# A nanobody at the helices and strands of a DUF6968 protein

The starting design was a nanobody that sat across a helical face and neighbouring strands of its target, a DUF6968 family protein from Pseudomonadota. All structures and effects on binding described here came from computation, not experiment.

Target sequence: MPSQIFAAERIWFAVAPDGTEHEVVVAIGPPTKAERGEWRSVASVGCLETATHSIAGIDSWQAIELAMRFSARRIGHFAEIGWRFYWERGGELATAQDLACVS

Starting nanobody: QVQLVESGGGSVQPGESLRLSCQASGRISDFHSVAWYRQAPGKQRELVARIFSDGLIEYGDSAWGRFTISRDNTRNTVYLQMTSLNVEDTAVYYCNGRRPVSPGSGRLEDYWGRGTQVTVSS

The predicted pose of the binder on its target:
Amino acid sequence: MPSQIFAAERIWFAVAPDGTEHEVVVAIGPPTKAERGEWRSVASVGCLETATHSIAGIDSWQAIELAMRFSARRIGHFAEIGWRFYWERGGELATAQDLACVS
Amino acid sequence: QVQLVESGGGSVQPGESLRLSCQASGRISDFHSVAWYRQAPGKQRELVARIFSDGLIEYGDSAWGRFTISRDNTRNTVYLQMTSLNVEDTAVYYCNGRRPVSPGSGRLEDYWGRGTQVTVSS
């Protein structure tokens, strides 16, 4: 697997609804300018899904901001289907709001 | 068994518009996300657009500025409105849906339609 260069990452302890334990890396890639003139940043939610998401913005700043918001909402989606996230094993609950800029 | 059925494909000239529809045999609102993918001959399948249950949208490179995904739960349908079509948009367009394997499982499974052909030629 090629190395992934991240602009930012957050590592959480995750528990699936069936009780299995996972390490989840929520990661944001550096923004790059795409062919049609938009900027794109990759959003990844680690083991929760294999696909990564390429998030478009008007400039590099917006692409990163939108990728972070996208990641927060993806975490919220998995929480809605029963996943729980923690800052560490035995630690405090982590939520989508912990990924949003205003929290 | 859940089935996704695409419609609205066809032949058009460059610059024209098409609207694709994806309808589920069950409820489209049961899907965690619904997406359009496309595959041109000799190319890998690529994401065109995805809409999540809460309305979050992801657009692929090919869709930026030209295509719009939307969901109408009343009509049980997800649409892809394509404008300013060009010959590079010629492909089979597939509807993809992801939903939980079972209530409370926390795992998602993919469902794929059989595709609808879009051909753009002068």

Residues are numbered sequentially along each chain, not by an antibody scheme. In the binder's CDR2 loop, Phe52, Asp54 and Leu56 covered the target's helical residues Phe70, Arg73, Arg74 and His77, while Glu58 reached target His53 on a strand. Binder Tyr59 and the framework after it met target Arg36, Glu38 and Arg40, and CDR3 lay beside target Ile81 and Trp83.

## CDR3 and CDR2 along the helical face

The first candidate changed proline 100 to alanine in CDR3, and computed binding stayed about level. The proline had only grazed target Ile81, and alanine made no lasting contact, so little seemed to be at stake. The starting design remained the running best.

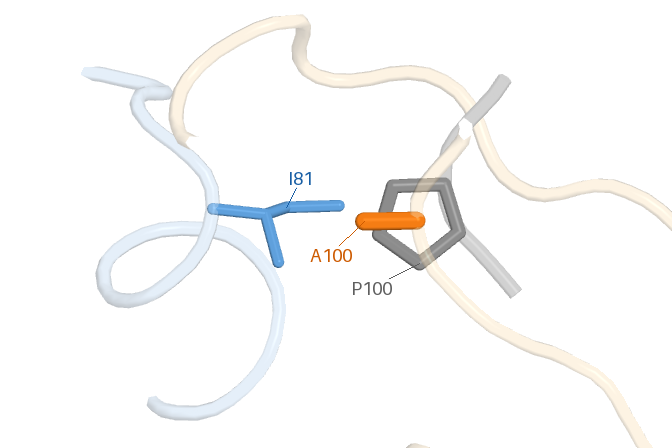
Proline 100 to alanine beside target Ile81, with the old side chain gray, the new one orange and target residues blue. Only one of the repeated predictions is pictured each time, with dashes for its possible hydrogen bonds; the text counts only contacts that most of the models share.

Changing leucine 56 to phenylalanine and glutamate 58 to alanine, both in CDR2, was predicted to impair binding severely. Leu56 had rested against target Phe70, Arg73 and His77, while Glu58 had hydrogen-bonded to target His53, which alanine's side chain cannot do. The candidate could not be placed reliably, and neither change could be blamed alone.

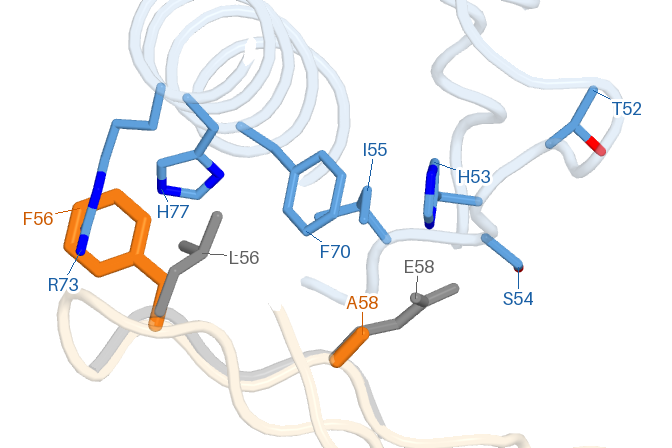
Leucine 56 to phenylalanine and glutamate 58 to alanine, overlaid on the earlier pose near target His53, Phe70 and Arg73.

With leucine 56 to tyrosine, computed binding went down. Tyrosine still touched target Phe70 and Arg73 but not His77, and binder Glu58 lost contact with Phe70. Its polar hydroxyl may have suited this largely hydrophobic patch poorly.

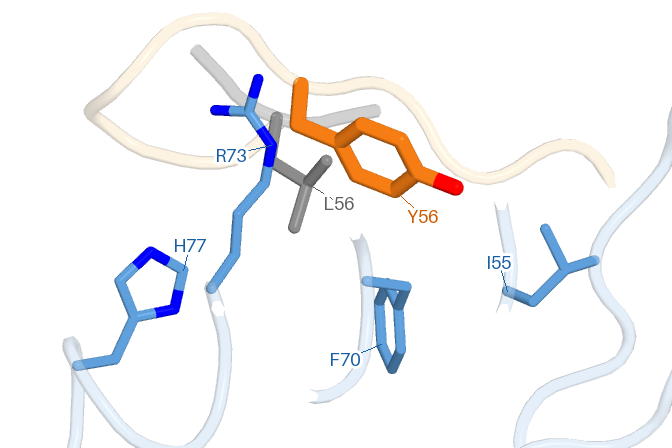
Leucine 56 to tyrosine among target Ile55, Phe70, Arg73 and His77.

Phenylalanine 52 to tyrosine with glutamate 58 to leucine was predicted to be harmful. Tyr52 kept target Arg74 and His77 but lost Phe70, while Leu58 lay against target His53 without the former hydrogen bond. Binder Trp64 also parted from target Arg36. Any of these losses could have mattered.

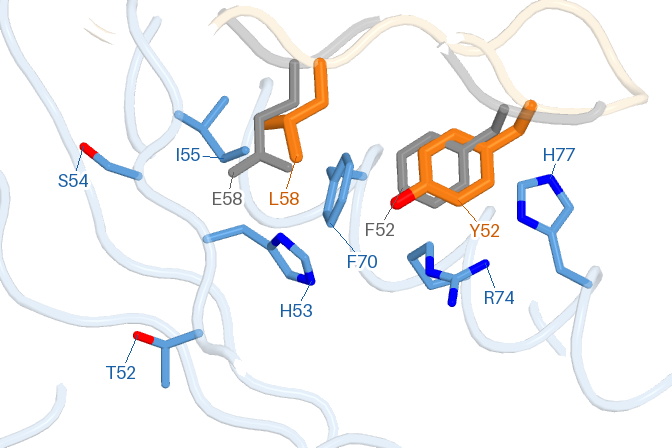
Phenylalanine 52 to tyrosine and glutamate 58 to leucine, with target His53, Phe70, Arg74 and His77.

A candidate combining phenylalanine 52 to leucine with glycine 106 to glutamine in CDR3 was far less likely to bind, by the model. Phe52 had covered target Phe70, Arg74 and His77, and the Gly106 backbone had hydrogen-bonded to target Trp83. Glycine allows backbone shapes that glutamine resists, but without a dependable structure the cause remained open.

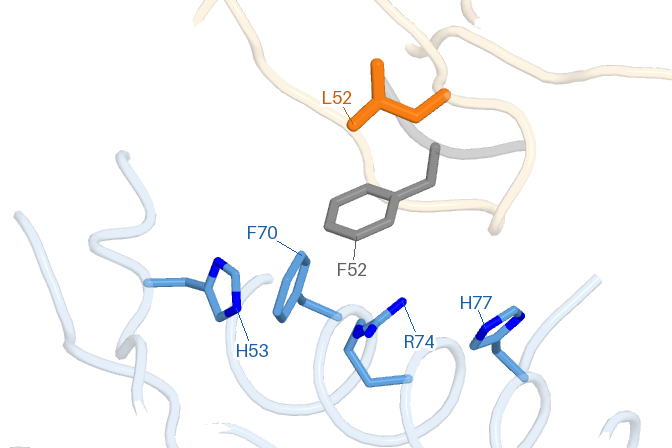
Phenylalanine 52 to leucine near target His53, Phe70, Arg74 and His77.

## Charges and packing around target Arg73 and Arg74

In CDR3, arginine 98 to isoleucine with glycine 104 to arginine was predicted to improve binding, and this candidate became the running best. Arg98 had formed a salt bridge with target Glu49 but also sat near the positive target Arg74; isoleucine made no persistent contact. Gly104 had brushed target Pro17 and Ile81, whereas arginine brushed only Pro17. Relief of charge repulsion was a plausible reason, although the changes were not separated.

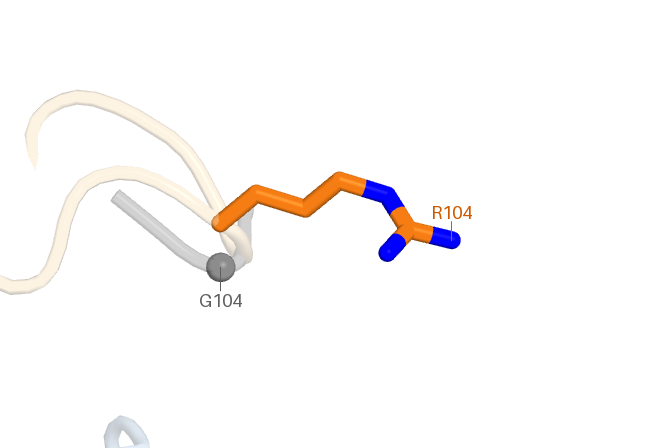
Glycine 104 to arginine, with no target residue near enough to draw.

Leucine 56 to isoleucine with arginine 104 to aspartate left computed binding about the same and was not kept. Isoleucine touched target Phe70 and Arg73, as leucine now did, and aspartate still skimmed target Pro17. Tolerance of the reversed charge suggested that position 104 contributed little.

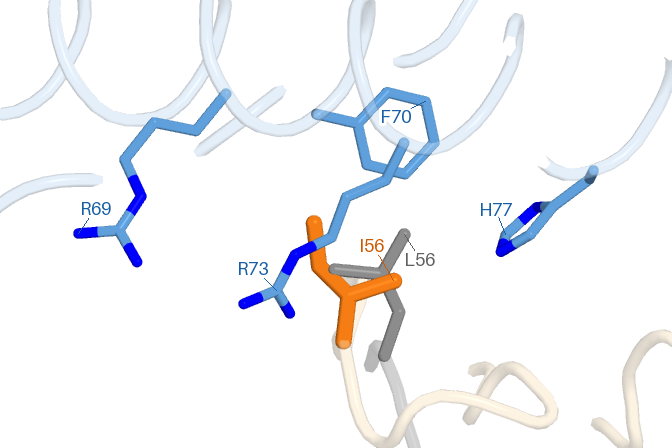
Leucine 56 to isoleucine beside target Arg69, Phe70, Arg73 and His77.

Aspartate 54 to tyrosine in CDR2 was predicted to destabilize the complex greatly. Aspartate had made a salt bridge with target Arg73 and a hydrogen bond to target His77. The candidate found no convincing position, perhaps because a bulky, neutral ring could not replace that charge pairing.

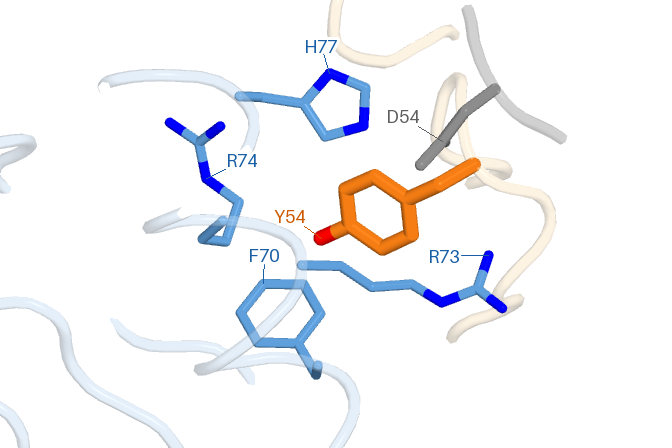
Aspartate 54 to tyrosine facing target Phe70, Arg73, Arg74 and His77.

When leucine 56 to phenylalanine was tried alone, computed binding went up, and the change joined the running best. The ring kept target Phe70 and Arg73 and added Ile55, apparently bridging hydrophobic surface between helix and strand. Binder Trp64 gained target Gly57, although binder His32 lost its hydrogen bond to target Arg74 and binder Asp54 no longer leaned on target His77. This cast suspicion on Ala58 in the earlier pairing, though the background had changed.

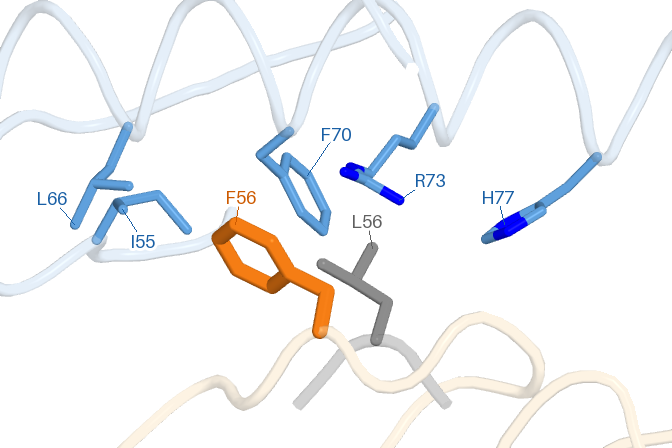
Leucine 56 to phenylalanine among target Ile55, Leu66, Phe70 and Arg73.

Changing aspartate 54 to lysine was predicted to be very harmful. It replaced the salt-bridge partner of target Arg73 with another positive charge, and no reliable complex emerged. Together with the tyrosine result, this suggested a need for a small acidic residue.

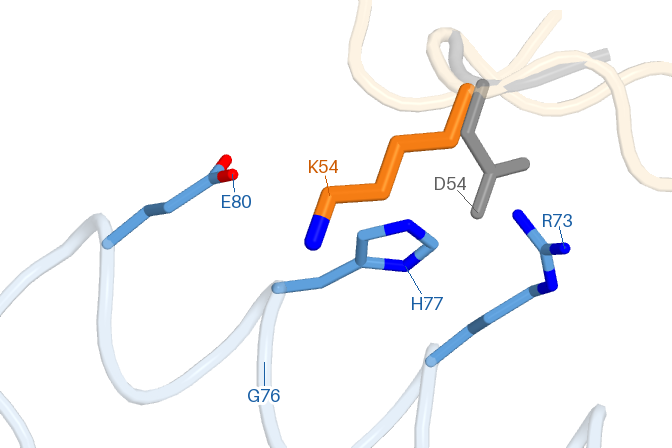
Aspartate 54 to lysine, overlaid on the earlier pose near target Arg73, His77 and Glu80.

Isoleucine 98 to glutamine was predicted to be harmless but offered no clear gain, so isoleucine stayed. Glutamine added a hydrogen bond to target Arg74 where isoleucine had no stable partner. Avoiding a positive charge here may have mattered more than making a contact.

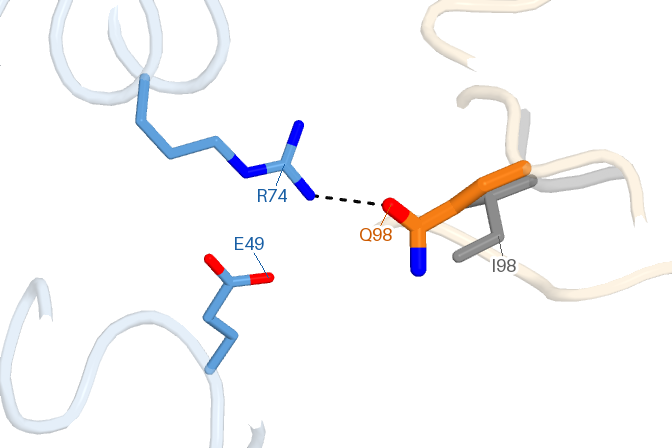
Isoleucine 98 to glutamine with target Glu49 and Arg74.

## The patches at target Ile81 and His53

Computed binding fell steeply with proline 100 to leucine. In the running best, proline now rested on target Ile81, whereas the leucine candidate could not be positioned with confidence. Since alanine had been tolerated in the starting design, leucine's bulk or the altered CDR3 context may have been responsible.

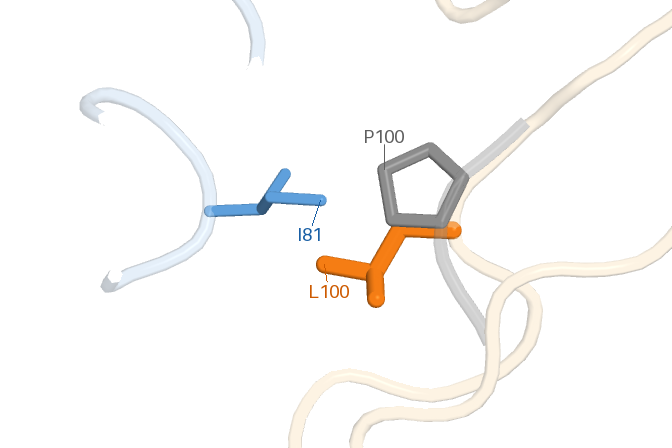
Proline 100 to leucine, overlaid on the earlier pose beside target Ile81.

Glutamate 58 to tyrosine with glycine 106 to leucine was predicted to impair binding greatly. Glu58 had hydrogen-bonded to target His53, and the Gly106 backbone to target Trp83 and the backbone of target Ile81. Added bulk could have disturbed either site, but the modelled arrangement was too uncertain to say which.

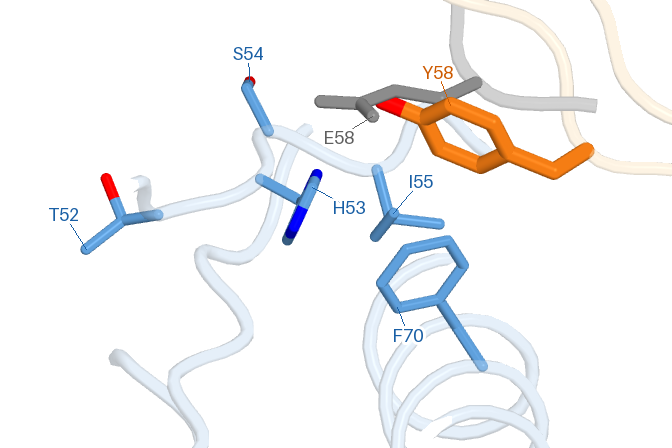
Glutamate 58 to tyrosine near target His53, Ile55 and Phe70.

Arginine 107 to glutamine in CDR3 made little difference to computed binding and was not adopted. Both side chains only skirted target Ile81, consistent with a position at the margin of the interface.

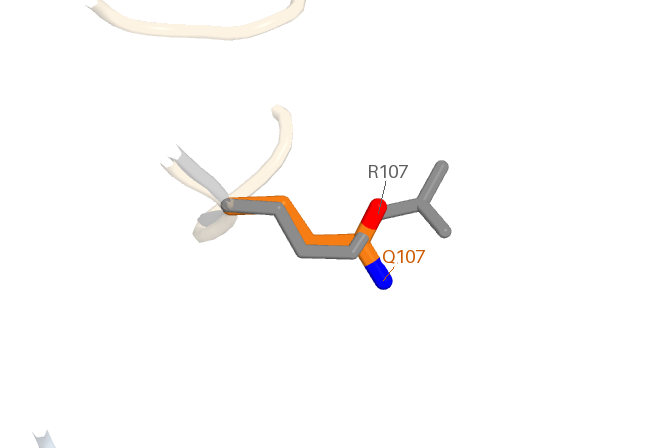
Arginine 107 to glutamine, with no target residue within drawing distance.

## CDR2 from the helix to the strands

On its own, phenylalanine 52 to leucine was predicted to stabilize the complex, and it entered the running best. Leucine kept target Phe70 and His77 and exchanged Arg74 for Arg73. Binder His32 and Ser53 gained hydrogen bonds to target Glu80 and His77, respectively, and binder Glu58 reached target Ile55. The smaller side chain may have let the loops settle closer. In hindsight, Gln106 was the likelier problem in the earlier pairing, though the backgrounds differed.

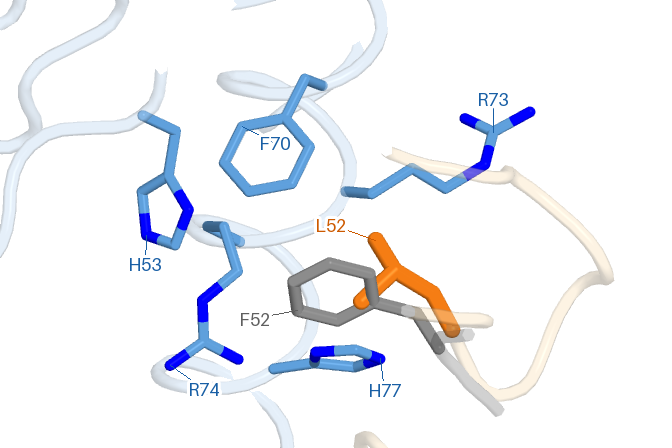
Phenylalanine 52 to leucine among target Phe70, Arg73, Arg74 and His77.

Serine 53 to threonine with glutamate 58 to glutamine made the nanobody less likely to bind, by the model. Threonine lost serine's hydrogen bond and scarcely met target His77. Glutamine stayed against target His53 and Ile55, but its hydrogen bond moved from His53 to the backbone of target Ser54. Either conservative change might have upset a precise polar fit.

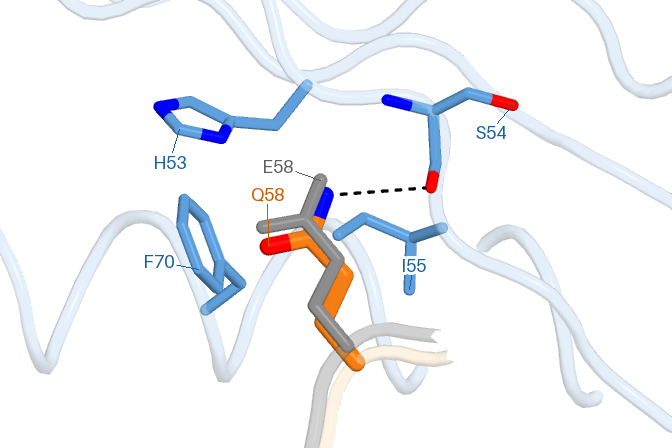
Glutamate 58 to glutamine beside target His53, Ser54 and Ile55.

With tyrosine 59 to aspartate at the end of CDR2, computed binding dropped sharply. The backbone hydrogen bond to target Arg40 survived, while binder His32 lost its bond to target Glu80. The contacts did not readily explain so large an effect.

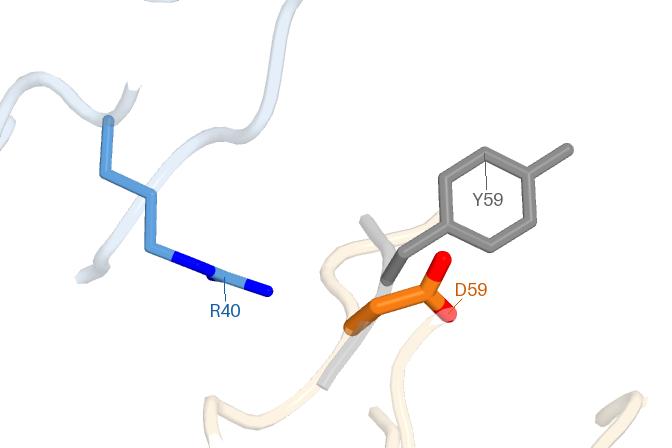
Tyrosine 59 to aspartate next to target Arg40.

Leucine 52 to isoleucine was predicted to be highly harmful. Leucine had nestled among target Phe70, Arg73 and His77, but its isomer yielded no trustworthy placement. Isoleucine branches closer to the backbone than leucine or phenylalanine, so shape probably mattered as well as hydrophobicity.

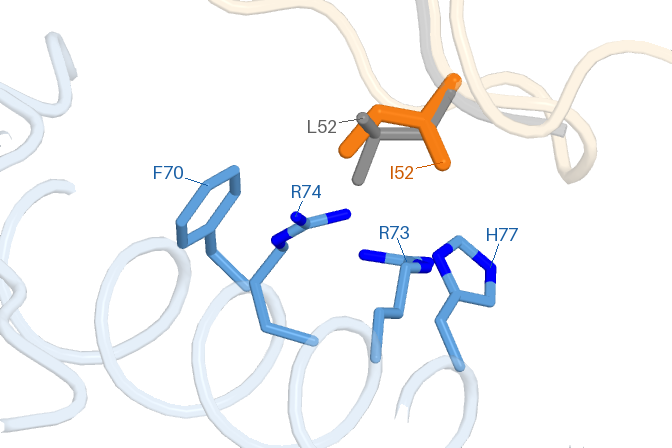
Leucine 52 to isoleucine with target Phe70, Arg73, Arg74 and His77.

Tyrosine 59 to proline with proline 100 to arginine was predicted to destabilize the complex severely. The Tyr59 backbone had bonded to target Arg40, and Pro100 had lain against target Ile81. Proline might have distorted the first site, or arginine crowded the second, but no clear binding mode emerged to distinguish them.

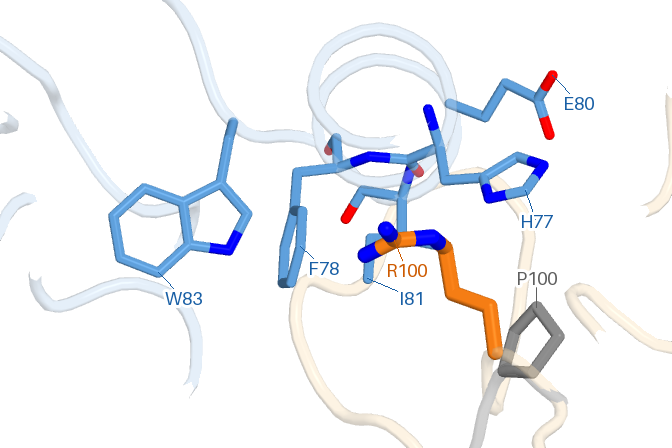
Proline 100 to arginine, overlaid on the earlier pose near target Phe78, Glu80, Ile81 and Trp83.

## The whole interface

The best design overall carried phenylalanine 52 to leucine, leucine 56 to phenylalanine, arginine 98 to isoleucine and glycine 104 to arginine. It was predicted to bind far better than the start, with a confidently modelled interface.

Final nanobody: QVQLVESGGGSVQPGESLRLSCQASGRISDFHSVAWYRQAPGKQRELVARILSDGFIEYGDSAWGRFTISRDNTRNTVYLQMTSLNVEDTAVYYCNGIRPVSPRSGRLEDYWGRGTQVTVSS

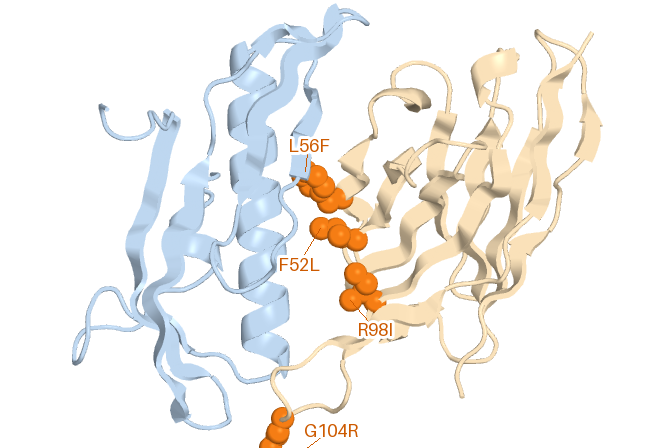
The final complex, with the target pale blue, the binder pale orange and side chains that differ from the start as orange spheres.

The predictions favored a binder built around CDR2 packing: leucine at 52 against target Phe70, Arg73 and His77, and phenylalanine at 56, which ended up against target Ile55, Leu66, Arg69 and Phe70. Around this core they favored binder Ser53, Asp54 and Glu58 as polar partners for target His77, Arg73 and His53, respectively. In CDR3, Pro100 and Gly106 suited the surface at target Ile81, and a neutral residue appeared preferable at 98. Binder His32, Asp61, Trp64 and Leu108 also made contacts but were never varied, while positions 104 and 107 seemed permissive.

The predictions disfavored isoleucine at binder position 52, tyrosine or lysine at 54, tyrosine at 56, aspartate at 59 and leucine at 100. They also argued against replacing binder Ser53, Glu58 or Gly106, although that evidence came only from paired changes.